Designing a minibinder against a cupin domain-containing protein

The target, a cupin domain-containing protein: MTVRKVTDFINGWFIGNFEPTMLKTSAFEASIKNYQSGAEENKHLHKVAEEITVVINGVVSFNDIIFKSGDIIHVSAGEIVKFRCLEKATTVVIKIPCVKGDKYEVNSS

The starting binder, 70 residues long: GPIALYYSEEDGKYFDISNNEPVEVPDYVSKELVEEINGVRLYKYTLEDGSELFVFYDKDGNVLVAVLER

This is the structural model for those sequences.
């Protein structure tokens, strides 16, 4: 049994076609994310990959829709999303497939 | 390609997250702990048909999400 910390990986991504990784594959990428209240990501989309987020604890929003523990958010390829952390949160994030350079930020007001 | 799944305890089945349709998952022939991070455990199951199922468990052993790679 090998035990690692999420901080050993870039942005919590511990599976995918990159280094460091626990399992090198292009089939999907997986991460565990820890957010403080008030954290946010710029409005963006993925052209190829779909993204699945499972909220483990805390409260987050995607496009101002609020989600909490046990909720699963599916974002299709091409779908524009804005993420905010409302209460300190942990999530599991899966992207299928694992594609380098697939995140495109969107200008917005 | 790979399929993201959730598990319904009530139905005893995996469902495709994208369309909520049930997905048949064969019995496994082996399992391997891939990693444990922040109480989340990832197991890789090799299934009878040669496909692989990656299952993320919470600290209580509940299925959070799975990925089926055929």
């Amino acid at each position: 049994m090998t035990v690692r910390k999420v901080t050993d990986f870039i942005n919590g991504w511990f599976i995918g076609n990159f280094e460091p990784t626990m399992l090198k594959t292009s089939a999907f990428e997986a991460s565990i994310k820890n957010y403080q209240s008030g954290a946010e990501e710029n409005k963006h989309l993925h052209k190829v990959a779909e993204e699945i987020t499972v909220v483990i604890n805390g409260v987050v929003s995607f496009n101002d829709i609020i989600f909490k523990s046990g909720d699963i958010i599916h974002v299709s390829a091409g779908e524009i999303v804005k993420f905010r952390c409302l209460e300190k949160a942990t999530t599991v994030v899966i992207k299928i497939p694992c594609v380098k350079g697939d995140k495109y930020e969107v200008n917005s007001s | 390609g790979p399929i993201a799944l959730y598990y319904s305890e009530e139905d005893g089945k995996y469902f495709d997250i994208s369309n909520n349709e049930p997905v048949e998952v064969p019995d496994y022939v082996s399992k391997e702990l891939v990693e444990e991070i922040n109480g989340v455990r990832l197991y890789k199951y090799t299934l009878e048909d040669g496909s692989e199922l990656f299952v993320f468990y919470d600290k209580d052993g509940n299925v959070l999400v799975a990925v089926l790679e055929r």

The site is largely a hydrophobic face of the target's strands, including A30, I32, I52, V54, I56, V92, I94 and I96. Target loops add F14, I15, M22, L23, A27 and F28, and the polar residues include R4, N34, E50 and H74. The binder meets this surface mainly with its own strands.

Every structure and outcome here is computed, with no lab measurement behind it. Each round starts from the working design, meaning the best one so far, and all changes are to the binder.

1. The changes are I3->M/S18->N/E35->Y/E69->Y. Binder E35 hydrogen-bonds to the backbone of target R4 and rests against F14 and M22, and E69 lies on target A27. I3 only grazes target I96, as S18 does E50 and H74. Predicted binding is sharply reduced. The variant has no reliable placement on the target, and the loss can't be pinned on any one change. All are dropped.

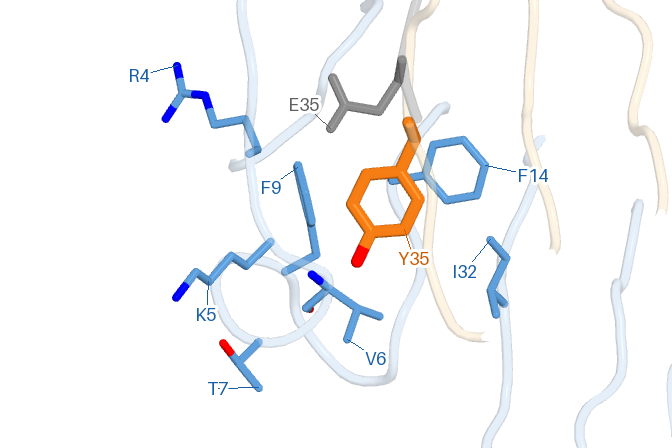
Binder change E35->Y, with the old side chain in gray, the new one in orange, and target residues including R4, F9 and F14 in blue. Only one of the repeated predictions is pictured each time, with dashes for its possible hydrogen bonds; some don't hold up in repeat predictions, and the text doesn't count them.

2. Next is N38->H/F56->P. Binder N38, in a loop, brushes target I32 and N34, while F56, on strand 5, sits against target F14, A30, V92 and I94. The prediction flags a large affinity loss, and no convincing complex emerges. Proline is the likelier culprit, since it removes the aromatic ring and a backbone NH that strands use for pairing, but this round doesn't separate the changes.

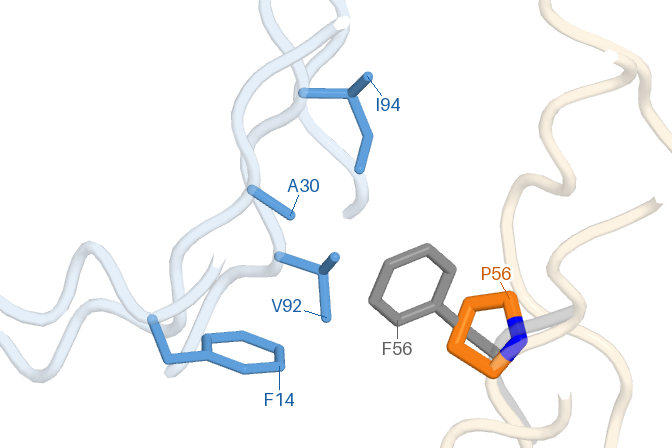
F56->P laid onto the earlier design's pose, with target F14, A30, V92 and I94.

3. F56->I alone replaces that same ring against target F14, A30, V92 and I94. It is computed to be strongly affinity-reducing, with the binder's position left uncertain. Isoleucine is hydrophobic and suits strands, so those qualities apparently aren't enough. This patch probably needs the reach and flat surface of phenylalanine.

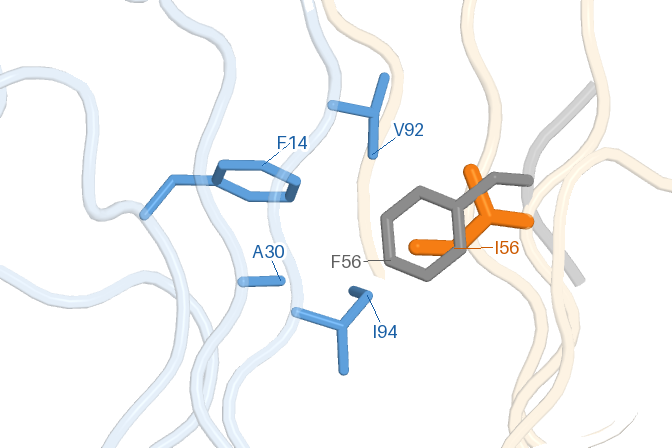
F56->I beside target F14, A30, V92 and I94.

4. V67->A shortens a strand 6 side chain that touches target F28 and I94. The variant is expected to associate far less readily than the working design. No dependable bound structure results. Losing two methyl groups plausibly leaves a gap in the hydrophobic packing, and valine stays.

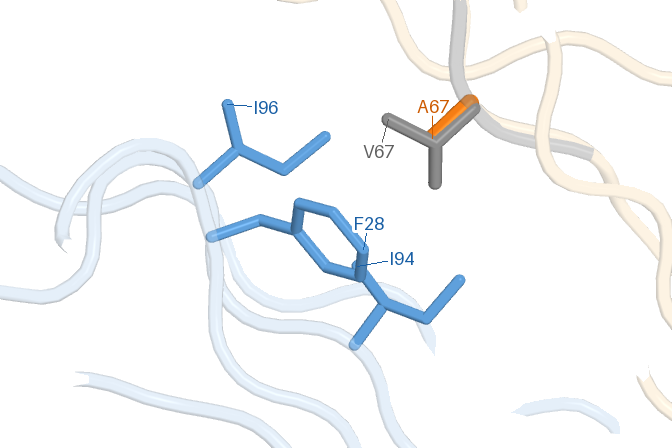
V67->A with target F28, I94 and I96.

5. This round makes A4->H/V40->Q. Binder A4, on strand 1, meets target I52, and V40, on strand 4, meets target I32 and V92. In the model, the pair strongly disfavors complex formation, leaving no trustworthy contacts to read. Both changes put larger, more polar groups against nonpolar surface, so either could be responsible.

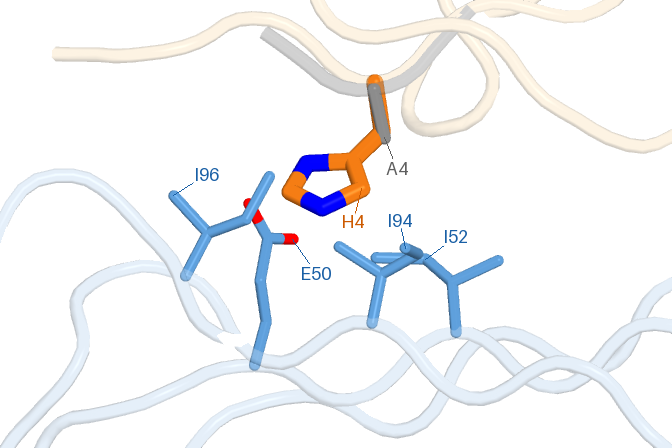
A4->H superimposed on the earlier design's pose, with target E50, I52, I94 and I96.

6. P2->D changes a strand 1 residue lying against target A27 and I96. Modelled binding falls steeply, and the binder finds no well-defined seat. A likely reason is that the carboxylate would have to shed water next to side chains that offer it nothing in return.

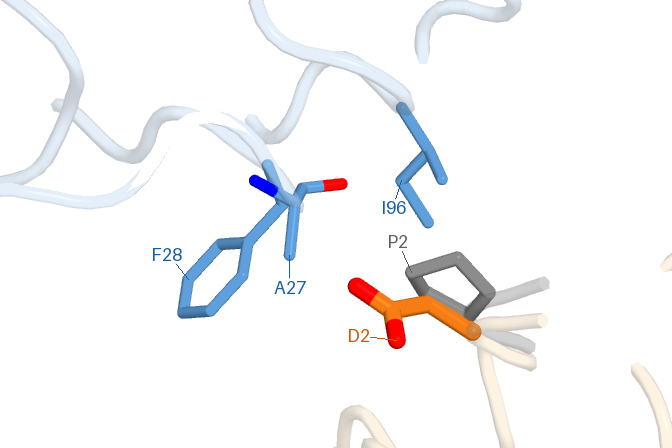
P2->D near target A27, F28 and I96.

7. P2->N puts a neutral amide in place of the same proline, again opposite target A27 and I96. A loss of affinity is predicted, though a milder one than with aspartate. The placement is still unreliable. Together these rounds suggest that polarity is unwelcome here and that negative charge adds to the cost. The starting sequence remains the working design.

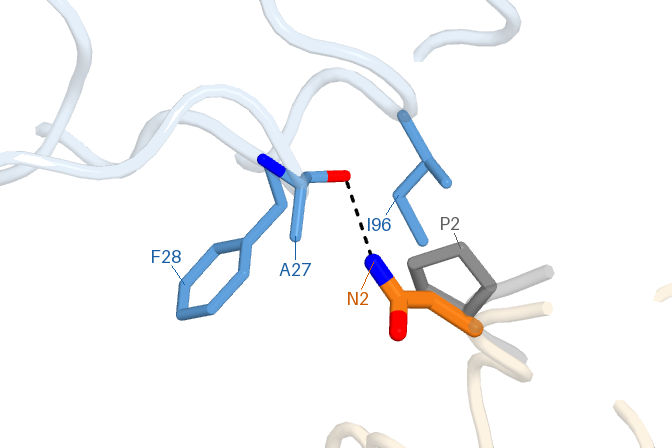
P2->N near target A27, F28 and I96.

8. N38->D alters the loop residue that lightly touches target I32 and N34. The calculation classes it as affinity-enhancing. D38 now hydrogen-bonds to target N34 and leans on V6. Aspartate has nearly the shape of asparagine but is a stronger hydrogen-bond acceptor, which may suit this more polar spot. D38 is carried forward.

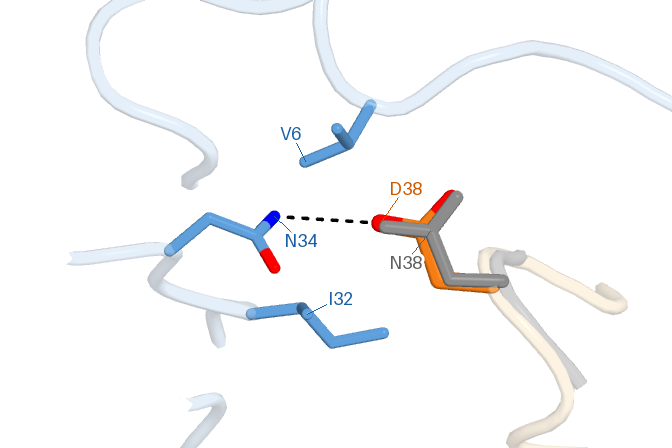
N38->D with target V6, I32 and N34.

9. L64->T is on strand 6, where the leucine covers target V54 and I56. The variant is predicted to bind much less readily, and its bound arrangement is unresolved. Threonine is shorter and carries a hydroxyl, so it probably covers these aliphatic side chains poorly.

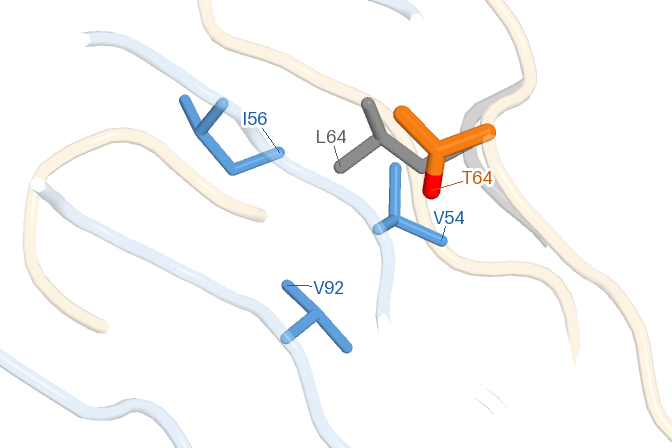
L64->T opposite target V54, I56 and V92.

10. E35->F replaces the strand 3 glutamate resting on target F14 and M22. Relative to the working design, it is predicted to favor complex formation, and it is kept. F35 retains both neighbors and adds target I15. Elsewhere, binder F56 gains target F14 and loses V92, L42 leaves target I15, and D38 loses its hydrogen bond to target N34. A nonpolar ring likely fits this hydrophobic loop surface better than a charge does. Tyrosine here in round 1 came with other changes, so either they or its hydroxyl could account for the difference.

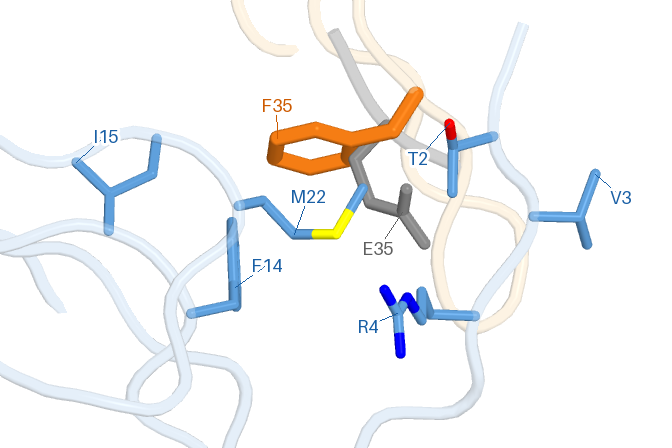
E35->F among target residues including F14, I15 and M22.

11. The changes are I37->R/L64->Y. Binder I37, on strand 3, nestles among target V6, F9, F14 and I32, and L64 lies on target V54 and I56. Computed binding is greatly reduced. R37 only skims target K5 and V6, while Y64 keeps the leucine's partners. Binder F35 picks up target V6 and I32, and V40 picks up I56, but binder I17 loses target I52 and I72, and L33 loses M1. A bulky charge at 37 or crowding at 64 may be shifting the binder, though neither is tested alone.

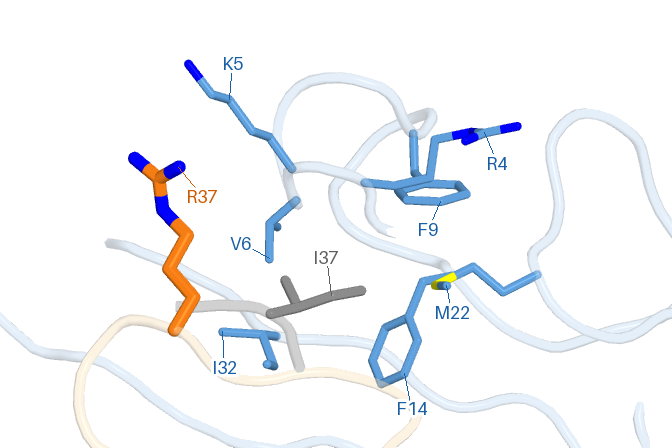
I37->R with target residues including K5, V6, F9, F14 and I32.

12. E36->A trims a strand 3 residue in marginal contact with target R4. The model flags an affinity loss. A36 makes only glancing contact with target T2, V3 and R4, so the contacts don't really explain the result. A longer-range attraction between glutamate and target R4 is one possibility. E36 stays.

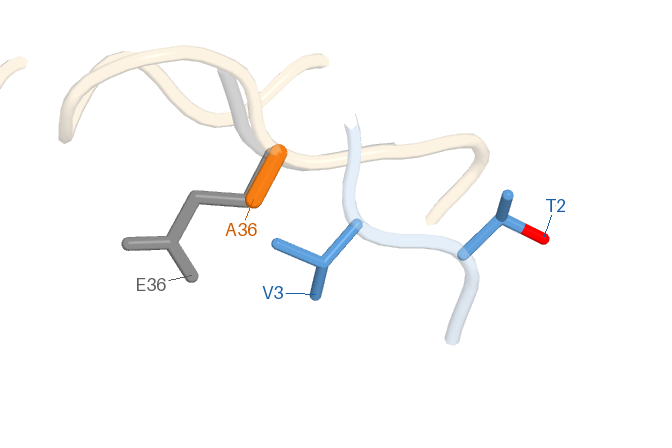
E36->A next to target T2 and V3.

13. I17->N/D38->S changes two binder loops. I17 sits against target I52, I72 and H74, and D38 against target V6. The pair comes out as strongly affinity-reducing in the prediction, with no credible docked structure. Asparagine gives up a hydrophobic contact surface, and serine removes the carboxylate introduced in round 8, so both may contribute.

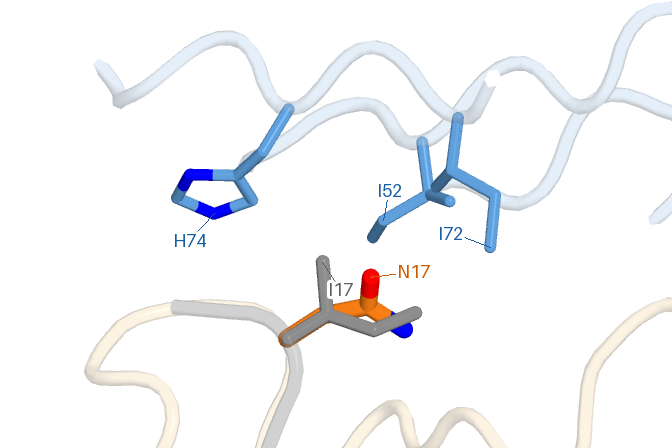
I17->N laid onto the earlier design's pose, with target I52, I72 and H74.

14. Next is L33->F/L42->V. Binder L33, on strand 3, touches target M1, and L42, on strand 4, just reaches target I15. The variant is expected to associate more readily, and both changes are kept. F33 stays on target M1, while V42 has no consistent partner. Binder Y6 gains target I72, and D38 gains contact with target K5 and a backbone-to-backbone hydrogen bond with R4. Since the new contacts appear away from the changed residues, the benefit may come from the binder settling differently, with no way to credit one change.

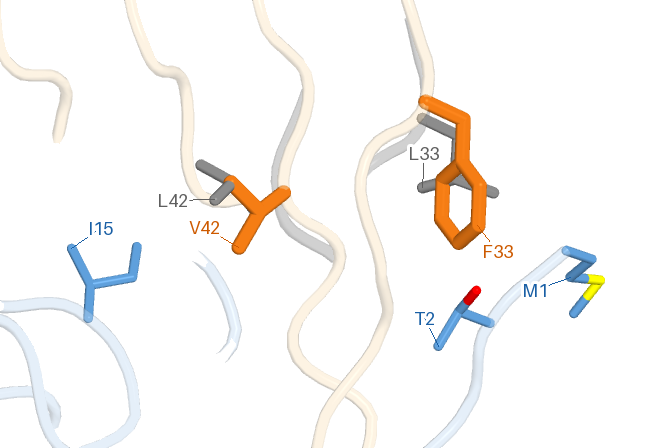
L33->F/L42->V with target M1, T2 and I15.

15. This round makes I3->E/S18->R. Binder I3, on strand 1, grazes target I96, and loop residue S18 rests on target H74. Modelled complex formation seems about unaffected. E3 remains marginal, while R18 keeps target H74 and forms a salt bridge with E50. Binder F56 loses a contact with target F28. The salt bridge may only repay the cost of desolvating and ordering its partners, or the changes may offset each other. Neither is adopted.

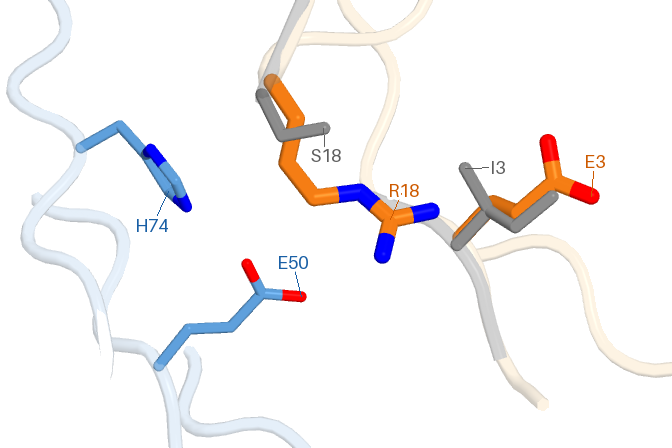
The I3->E/S18->R variant in close-up, with target E50 and H74.

16. The changes are G1->S/P2->A/I37->A/F54->Y. Binder G1 has no lasting target contact, and P2 meets target A27 and I96. I37 lies among target R4, V6, F9, F14 and I32, and F54, on strand 5, touches target L23 and F28. Predicted binding improves, and all four are kept. S1 stays free, A2 retains target A27, Y54 retains L23 and F28, and A37 only brushes V6 and I32. Binder F35 gains target R4 and F9 while leaving T2, and V34 gains I15. Binder Y6 and S18 lose target I72 and H74, respectively. The small A37 may let F35 take over space the isoleucine filled, but no change is isolated here. It does suggest that lost I37 packing alone doesn't explain round 11.

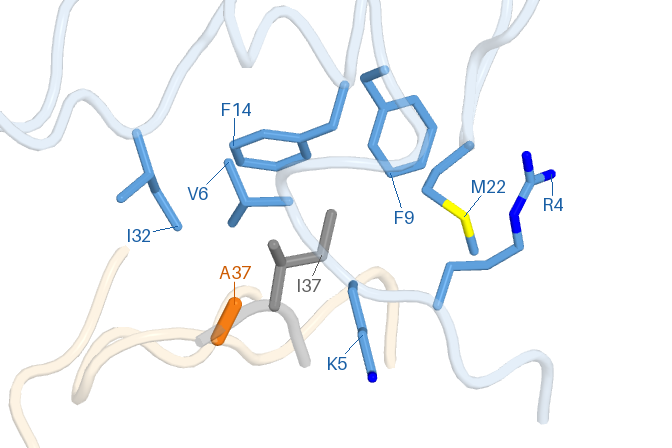
I37->A with target residues including R4, V6, F9, F14 and I32.

The round 16 design is the best overall and is predicted to bind far better than the start, with a confidently modelled interface. It carries G1->S/P2->A/L33->F/E35->F/I37->A/N38->D/L42->V/F54->Y.

Its sequence: SAIALYYSEEDGKYFDISNNEPVEVPDYVSKEFVFEADGVRVYKYTLEDGSELYVFYDKDGNVLVAVLER

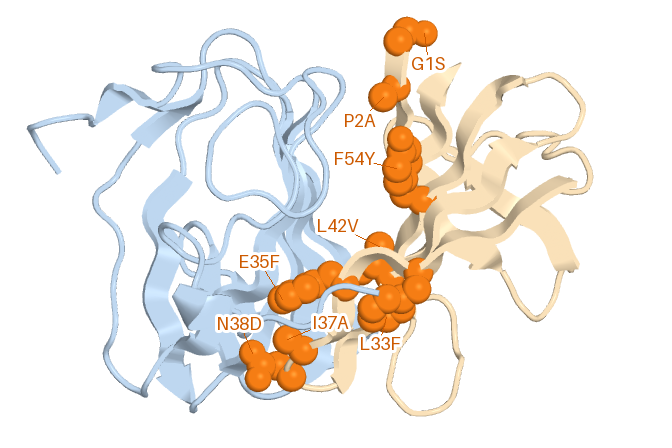
The whole final complex, with the target in pale blue, the binder in pale orange, and side chains that differ from the start as orange spheres.

For this target, the predictions favor a closely fitted hydrophobic center. That means phenylalanine at binder 56 over target A30, V92 and I94, valine at 67 against F28 and I94, and leucine at 64 against V54 and I56. Binder A4, I17, V40, V65 and an aromatic residue at 54 extend that surface, though none is tested alone.

Toward the target's N-terminal end, they favor phenylalanine at binder 35, which ends up against target R4, K5, F9, F14, M22 and I32. They also favor aspartate at 38, whose hydrogen bond to target N34 comes and goes but is present in the final model. Binder position 2 does best with something compact and nonpolar, such as proline or alanine. Binder F33, A37 and V42 are supported only in combination with other changes.

The predictions argue against shrinking the central side chains, putting polar groups on the target's nonpolar patches, and trimming binder E36 to alanine just because it makes little contact. An added salt bridge to target E50 is no guarantee of better predicted binding either.